# Side-chain substitutions in a nanobody against a HigA antidote protein

The starting design is a 119-residue nanobody modelled against helices and loops of a HigA-family addiction module antidote protein from Pseudomonadota.

Starting design: QLQLQESGPGLVKPSETLSLTCTVSGGSINNVNNYWGWIRQPPGKGLEWIGHILFPGLTRYEPSLENRVTISVDTSKNQFSLKLSSVTAADTAVYYCARGDLLTDEIHRGQGTLVTVSS

Target: MRATTDQWNPHWAVHPGEHLAACIGSHGLSRERFARVADIPVETIDAIIGGQHPITLDIAVRIERSLGIMPDLWFILQSKWHRQQKAS

The two are predicted to dock like this:
């Protein structure tokens, strides 16, 4: 018998890079093409997707210009992701 | 104002598939800030998370249900759905659809619909 959760757990953190990859794909773009459109090096995009590089304000603004996504989304996702990774 | 309304059969026979639809009004389902999910409450028990979809396509399901559950979106109708296969009496519950918002942490639930699994 497994224990069940009593409520929907909205603080299940979403990996910011995984969500970015999904958003790029939903716009019909490869990572390489998104890199050109957003003026972000493709290696930086790959590092973001892999969790090795943060989405900075400059990067978030470039995502907004290219995909229409407000920067606050990324900062909130990163904050939630970091909180989930912290040991208590 | 955002409204979520569950619909579907209130009685399902054992071994069959439970199928529910959530109709969303007062907001668009096509929003990268939102989770769209299903929760249930079996009689005399607490709420249980079933799963959700984060638009545009990241899905997560409760591990014990994962092989029986599908959540999908119909953007043309502004609806999302639940299919739970191979039901038993243990699946009898009040089922709620819900929206979660990544930016605000708000959760909005429908009023719920009772689904009874019985022969």

Nothing here is measured: structures and effects on binding are all computed. Numbering is sequential along each chain, not by an antibody scheme, and residues belong to the nanobody unless marked as the target's.

Of the three binding loops, CDR1 meets target His19, Ile69 and Leu73, CDR2 lies along the helix bearing target Ala22, and CDR3 reaches target Leu73, Leu77 and Lys80. Framework Trp49 rests against target Trp8 and Trp12. Each candidate is made from, and compared with, the best design so far, called the parent.

1. The first candidate is p.Pro56Gly + p.Ile107Tyr. Pro56 touches target Ala22, Cys23 and Ser26, and Ile107 touches target Trp8 and Pro10. The pair is predicted to strongly favor complex formation and becomes the parent. Tyr107 retains target Trp8, while the pose shifts and Phe55 takes over target Cys23 and Ser26. Flexible glycine may let CDR2 settle, though its contribution is not isolated.

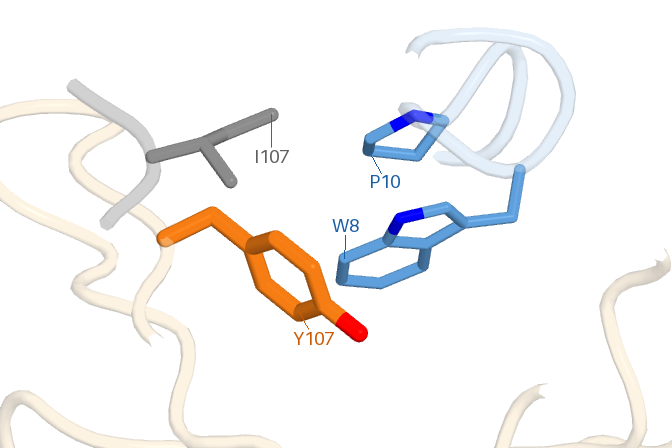
Substitution p.Ile107Tyr beside target Trp8 and Pro10, with the old side chain gray, the new orange and target residues blue. In every panel, a dashed line is a polar contact in that particular model; the text goes by what most predictions agree on, which may be fewer bonds.

2. In p.Gly56Trp + p.Leu103Ile, the glycine grazes target Ala22 and the leucine meets target Asp72 and Leu73. The prediction is strongly affinity-reducing, so the parent stays. Ile103 moves to target Ile76, and Trp56 covers target His19, Cys23 and Ile69. Its bulk may displace Val32, which loses its backbone hydrogen bond to target His19.

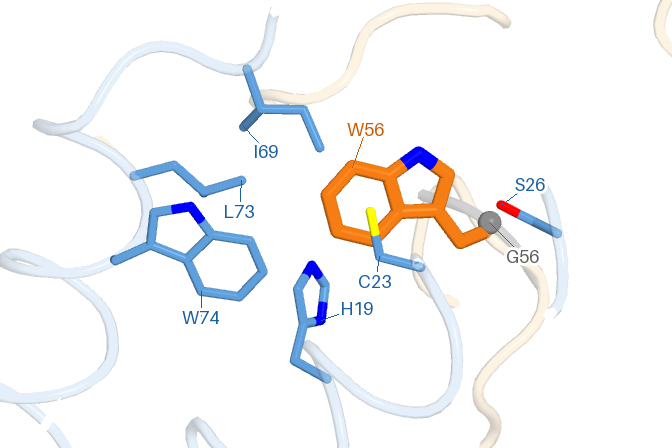
Substitution p.Gly56Trp near target His19, Cys23 and Ile69, with the old binder overlaid on the new pose.

3. Candidate p.Arg60Tyr + p.Tyr107Trp changes residues lying on target Trp12 and Trp8, respectively. Predicted binding deteriorates versus the parent. Both contacts survive, and Trp107 adds a hydrogen bond to the backbone of target Ala3, so the contacts do not explain the decline.

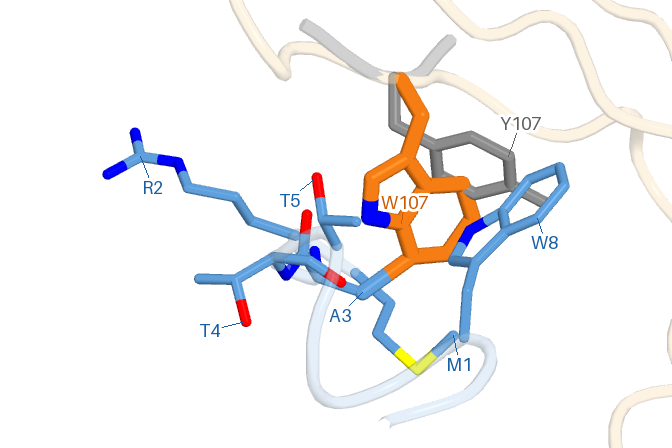
Substitution p.Tyr107Trp near target Ala3, Thr4 and Trp8.

4. In p.Leu54Tyr + p.Phe55Leu, Leu54 starts against target Trp12 and Val14, and Phe55 against target His19, Ala22, Cys23 and Ser26. Predicted affinity is higher, and both substitutions carry forward. Tyr54 keeps target Val14, and Leu55 keeps the same helical patch. A smaller, branched side chain may fit that helix better, but either substitution could be responsible.

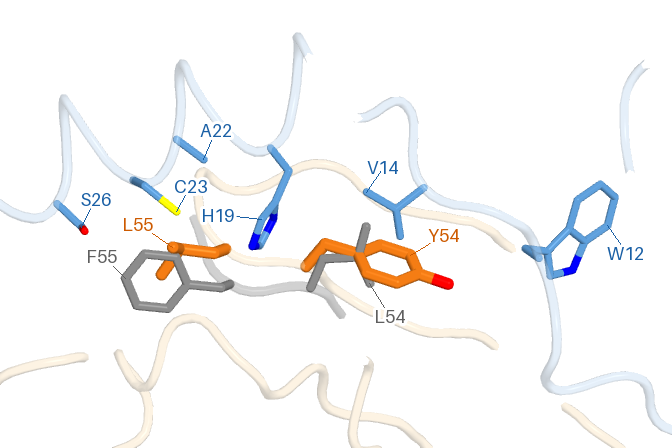
Substitutions p.Leu54Tyr + p.Phe55Leu near target Val14, His19 and Cys23.

5. Candidate p.Val32Met + p.Tyr54Leu replaces the valine against target His19, Cys23 and Ile69 and the tyrosine against target Val14. Relative to the parent, it is predicted to disfavor complex formation. Met32 adds target His27 and Leu54 regains target Trp12, but Leu55 leaves target His19. The extra reach may come at a neighbor's expense.

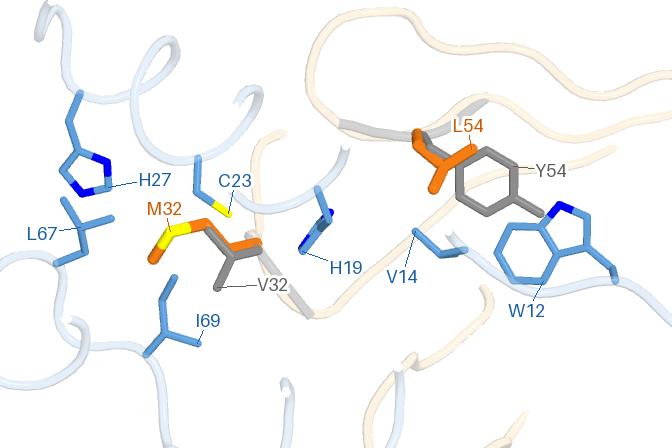
Substitutions p.Val32Met + p.Tyr54Leu near target Trp12, Val14 and His27.

6. In p.Leu102Thr + p.Leu103Tyr, Leu102 starts on target Leu73 and Leu77, and Leu103 on target Asp72 and Leu73. The pair is computed to be strongly affinity-reducing. In a shifted pose, Thr102 meets target Val14 and His19, while Tyr103 occupies the target's leucines. Small, polar threonine probably replaces leucine's hydrophobic packing poorly.

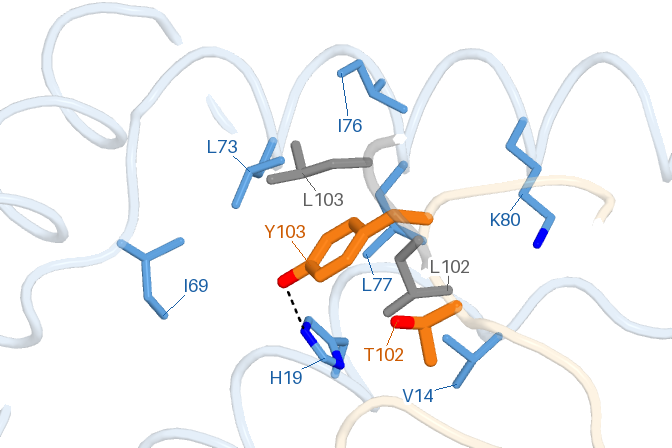
Substitutions p.Leu102Thr + p.Leu103Tyr near target His19, Leu73 and Leu77.

7. Candidate p.Gly56Arg + p.Leu103Trp enlarges the glycine near target Ala22 and the leucine on target Asp72 and Leu73. Modelled binding deteriorates sharply. Arg56 finds no stable partner, Trp103 spreads over target His19, Leu73 and Leu77, and Val32 and Leu55 lose packing. The added bulk plausibly pushes the loops out of position.

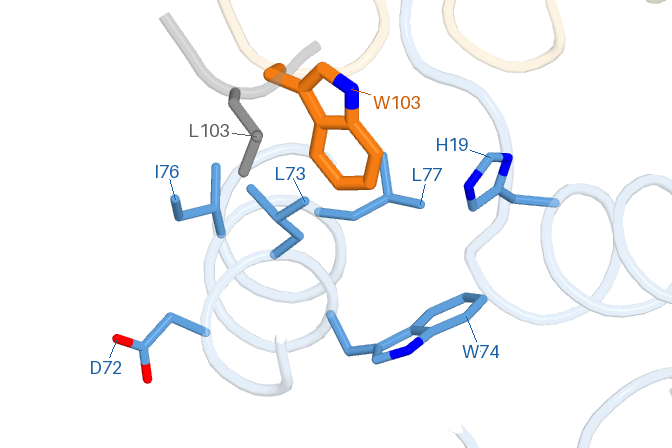
Substitution p.Leu103Trp near target His19, Leu73 and Leu77.

8. In p.Val32Glu + p.Leu102Trp, the valine side chain touches target Cys23 and Ile69, and the leucine touches target Leu73 and Leu77. Expected affinity is much lower. Glu32 gains a hydrogen bond to target His27, but position 102 loses its backbone bond to target Lys80. That loss, or a charge beside nonpolar residues, may account for the result.

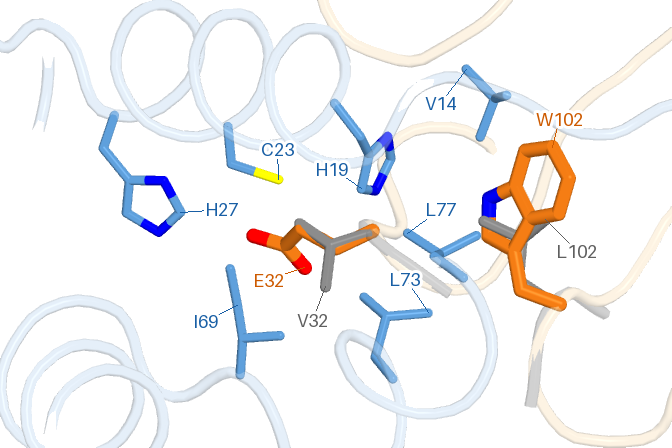
Substitutions p.Val32Glu + p.Leu102Trp near target His27, Ile69 and Leu77.

9. Candidate p.Leu55Thr + p.Leu58His changes one leucine spanning target His19 to Ser26 and another brushing target Glu18. It is predicted to strongly disfavor complex formation. His58 reaches target Ala22, but Thr55 only skims the helix and Val32 loses its hydrogen bond. Threonine is probably too short and polar for this patch.

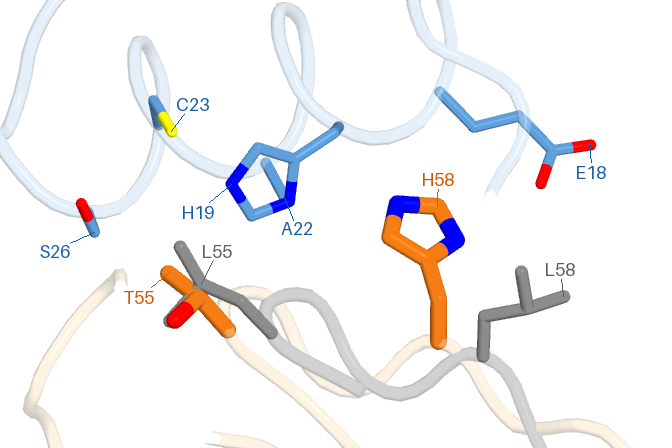
Substitutions p.Leu55Thr + p.Leu58His near target Glu18, Ala22 and Ser26.

10. In p.Arg60Tyr + p.Leu102Asp, the arginine rests on target Trp12 and the leucine on target Leu73 and Leu77. The prediction is strongly affinity-reducing. Tyr60 gains hydrogen bonds and Asp102 forms a salt bridge with target Lys80, yet Asp102 misses target Leu73 and Leu55 loses most of its packing. The polar gains apparently cannot repay the hydrophobic losses.

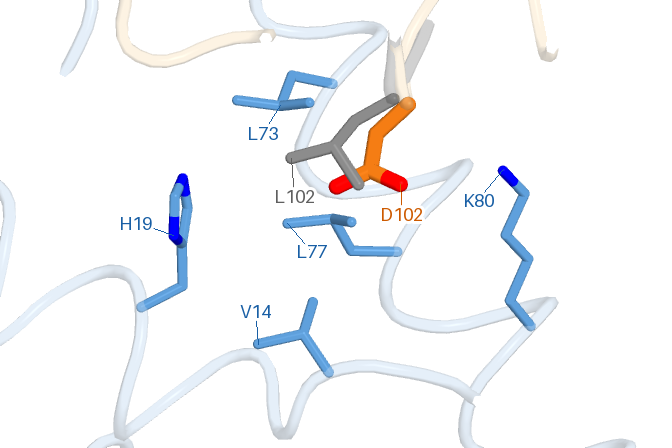
Substitution p.Leu102Asp near target Leu73, Leu77 and Lys80.

11. Candidate p.Arg60Ala + p.Tyr107Asn shortens the arginine on target Trp12 and the tyrosine on target Trp8 and Pro10. Computed binding deteriorates. Both target tryptophans remain in contact and Asn107 bonds to the backbone of target Ala3, but the pose shifts and His52 leaves target Pro10. The smaller pair may cover this loop less well.

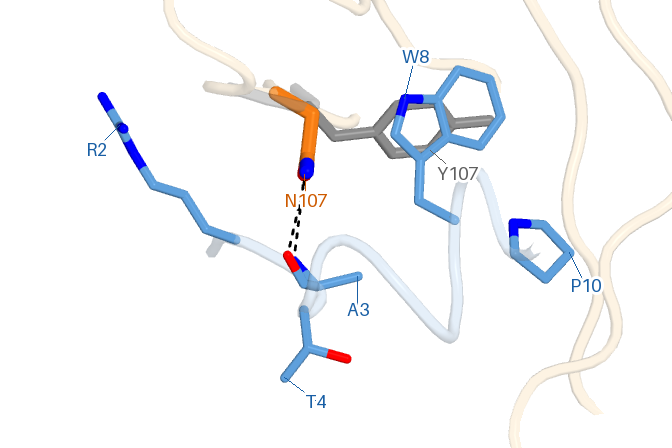
Substitution p.Tyr107Asn near target Ala3, Trp8 and Pro10.

12. In p.Asn33Lys + p.Tyr54Ile, the asparagine grazes target Leu73 and the tyrosine meets target Val14. Predicted affinity is much lower. Lys33 scarcely reaches target Met70, and although Ile54 keeps target Val14, Leu55 loses target His19 and Ala22. Isoleucine, which branches near the backbone, may distort CDR2.

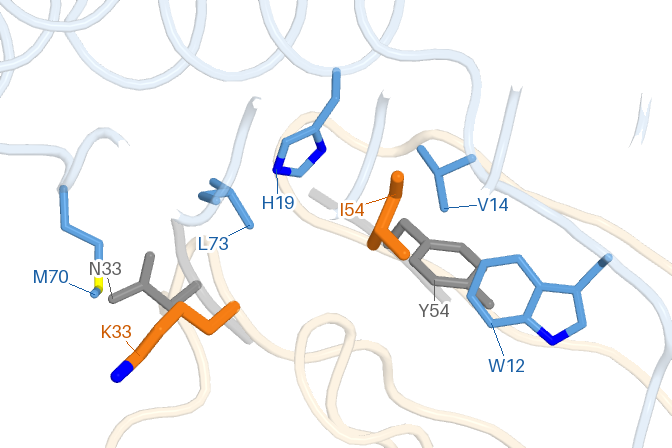
Substitutions p.Asn33Lys + p.Tyr54Ile near target Val14, Met70 and Leu73.

13. Candidate p.Val32Ile + p.Leu55Phe alters two residues that both contact target His19 and Cys23. It is expected to disfavor complex formation. Each position keeps its partners, but Arg60 leaves target Trp12 and Leu102 leaves target Leu73. Modest extra volume may shift the nanobody enough to cost distant contacts.

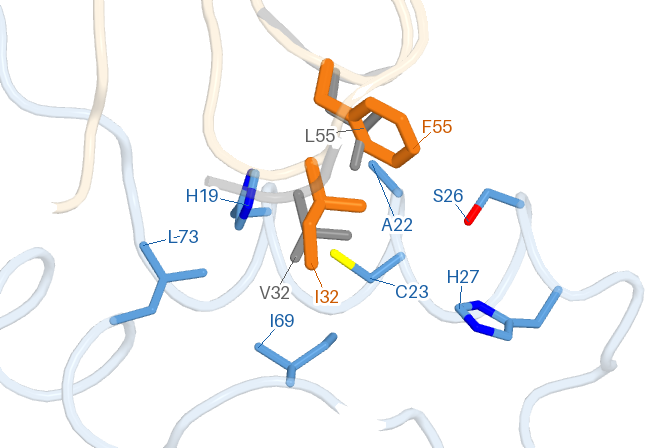
Substitutions p.Val32Ile + p.Leu55Phe near target His19, Cys23 and Ile69.

14. In p.Tyr54Leu + p.Tyr107Val, the first tyrosine touches target Val14 and the second target Trp8 and Pro10. The prediction is roughly affinity-neutral, and the parent stays. Leu54 holds target Val14, and Val107 meets target Ala3 and Trp8. Neither ring seems essential, although opposing effects could cancel.

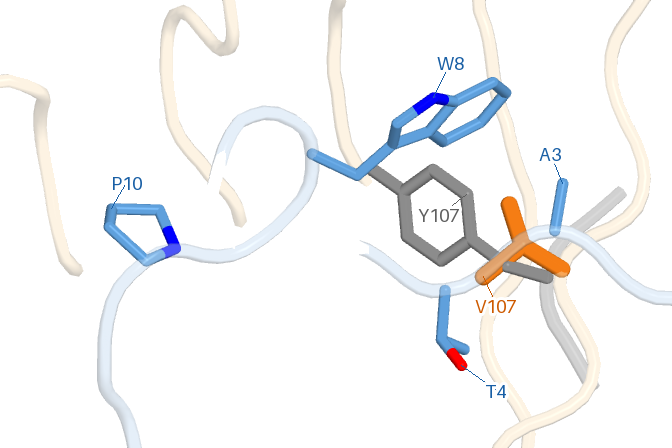
Substitution p.Tyr107Val near target Ala3, Trp8 and Pro10.

15. Candidate p.Tyr54Ile + p.Leu58His replaces the tyrosine on target Val14 and the leucine just reaching target Glu18. Predicted binding deteriorates sharply. Ile54 meets target Trp12 and Val14 and His58 meets target Glu18, but Leu55 loses target His19. As in candidate 12, isoleucine may unsettle its neighbor, though the histidine could also contribute.

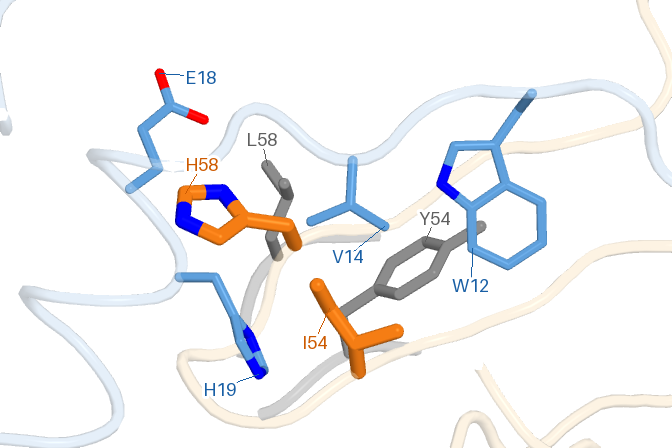
Substitutions p.Tyr54Ile + p.Leu58His near target Trp12, Val14 and Glu18.

16. In p.Asn33Tyr + p.Tyr107Val, Asn33 lightly touches target Leu73, and Tyr107 lies on target Trp8 and Pro10. Predicted affinity is higher, and this candidate becomes the parent. Tyr33 lies against target Ile69, Met70 and Leu73 and hydrogen-bonds to that methionine's backbone, while Val107 only brushes target Ala3. A ring with a polar tip suits such a patch, making Tyr33 the likelier, though unproven, source of the gain.

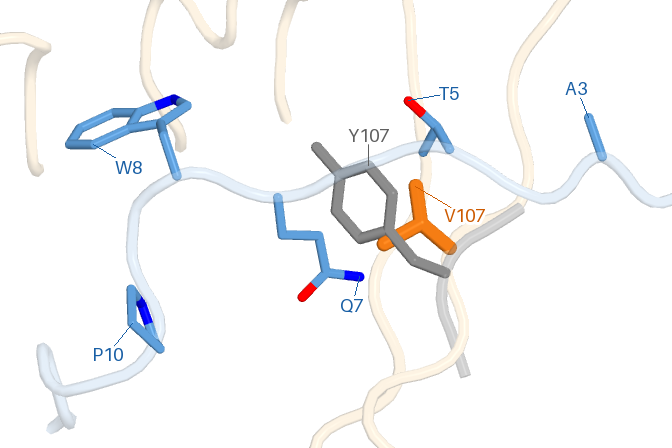
Substitution p.Tyr107Val near target Ala3, Thr5 and Trp8.

17. Candidate p.Leu55Tyr + p.Val107Tyr changes the leucine on target His19, Ala22, Cys23 and Ser26 and the valine near target Ala3. It is predicted to strongly disfavor complex formation. Tyr107 regains target Trp8, but Tyr55 misses target His19 and Ala22, and Val32 and Tyr33 both lose packing. The larger ring at position 55 probably fits the helix poorly.

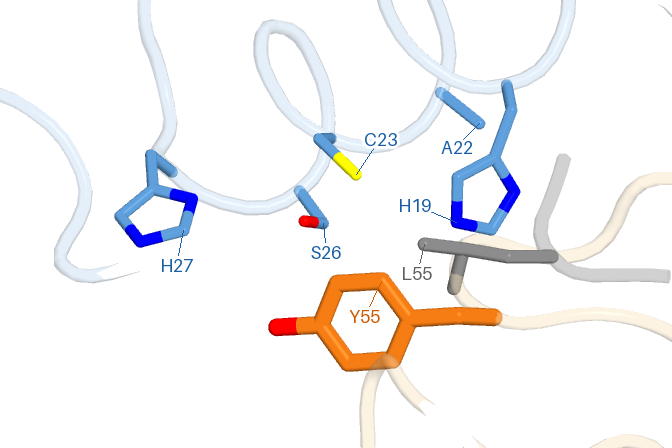
Substitution p.Leu55Tyr near target His19, Ala22, Cys23 and Ser26.

The best design is candidate 16, predicted to bind far better than the start. It carries p.Asn33Tyr + p.Leu54Tyr + p.Phe55Leu + p.Pro56Gly + p.Ile107Val.

Final design: QLQLQESGPGLVKPSETLSLTCTVSGGSINNVYNYWGWIRQPPGKGLEWIGHIYLGGLTRYEPSLENRVTISVDTSKNQFSLKLSSVTAADTAVYYCARGDLLTDEVHRGQGTLVTVSS

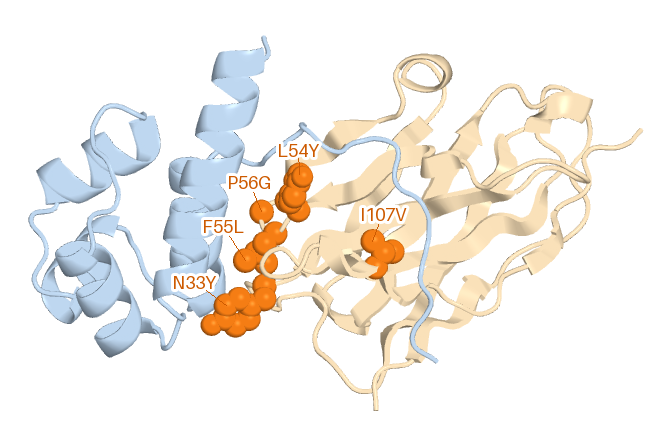
The final complex, with the target pale blue, the binder pale orange and side chains that differ from the start as orange spheres.

Because the substitutions come in pairs, preferences at single positions are inferences. In CDR1, the predictions favor compact Val32, its backbone bonded to target His19, and aromatic Tyr33 over target Ile69, Met70 and Leu73. In CDR2, they favor Tyr54 on target Val14, medium-sized, nonpolar Leu55 along the helix, and glycine at 56. In CDR3, they favor leucines at 102 and 103 against target Leu73, Ile76 and Leu77. Around this core, Trp49 and Arg60 cover target Trp8 and Trp12, and Asp105 and Glu106 form salt bridges with target Lys80 and Arg2, respectively. Position 107 accepts valine or tyrosine.

The predictions disfavor candidates with larger residues at 32 or 56, isoleucine at 54, threonine or rings at 55, histidine at 58, or replacements for Arg60, Leu102 or Leu103. Above all, they favor keeping snug nonpolar packing on the target's helices over trading it for extra hydrogen bonds or salt bridges.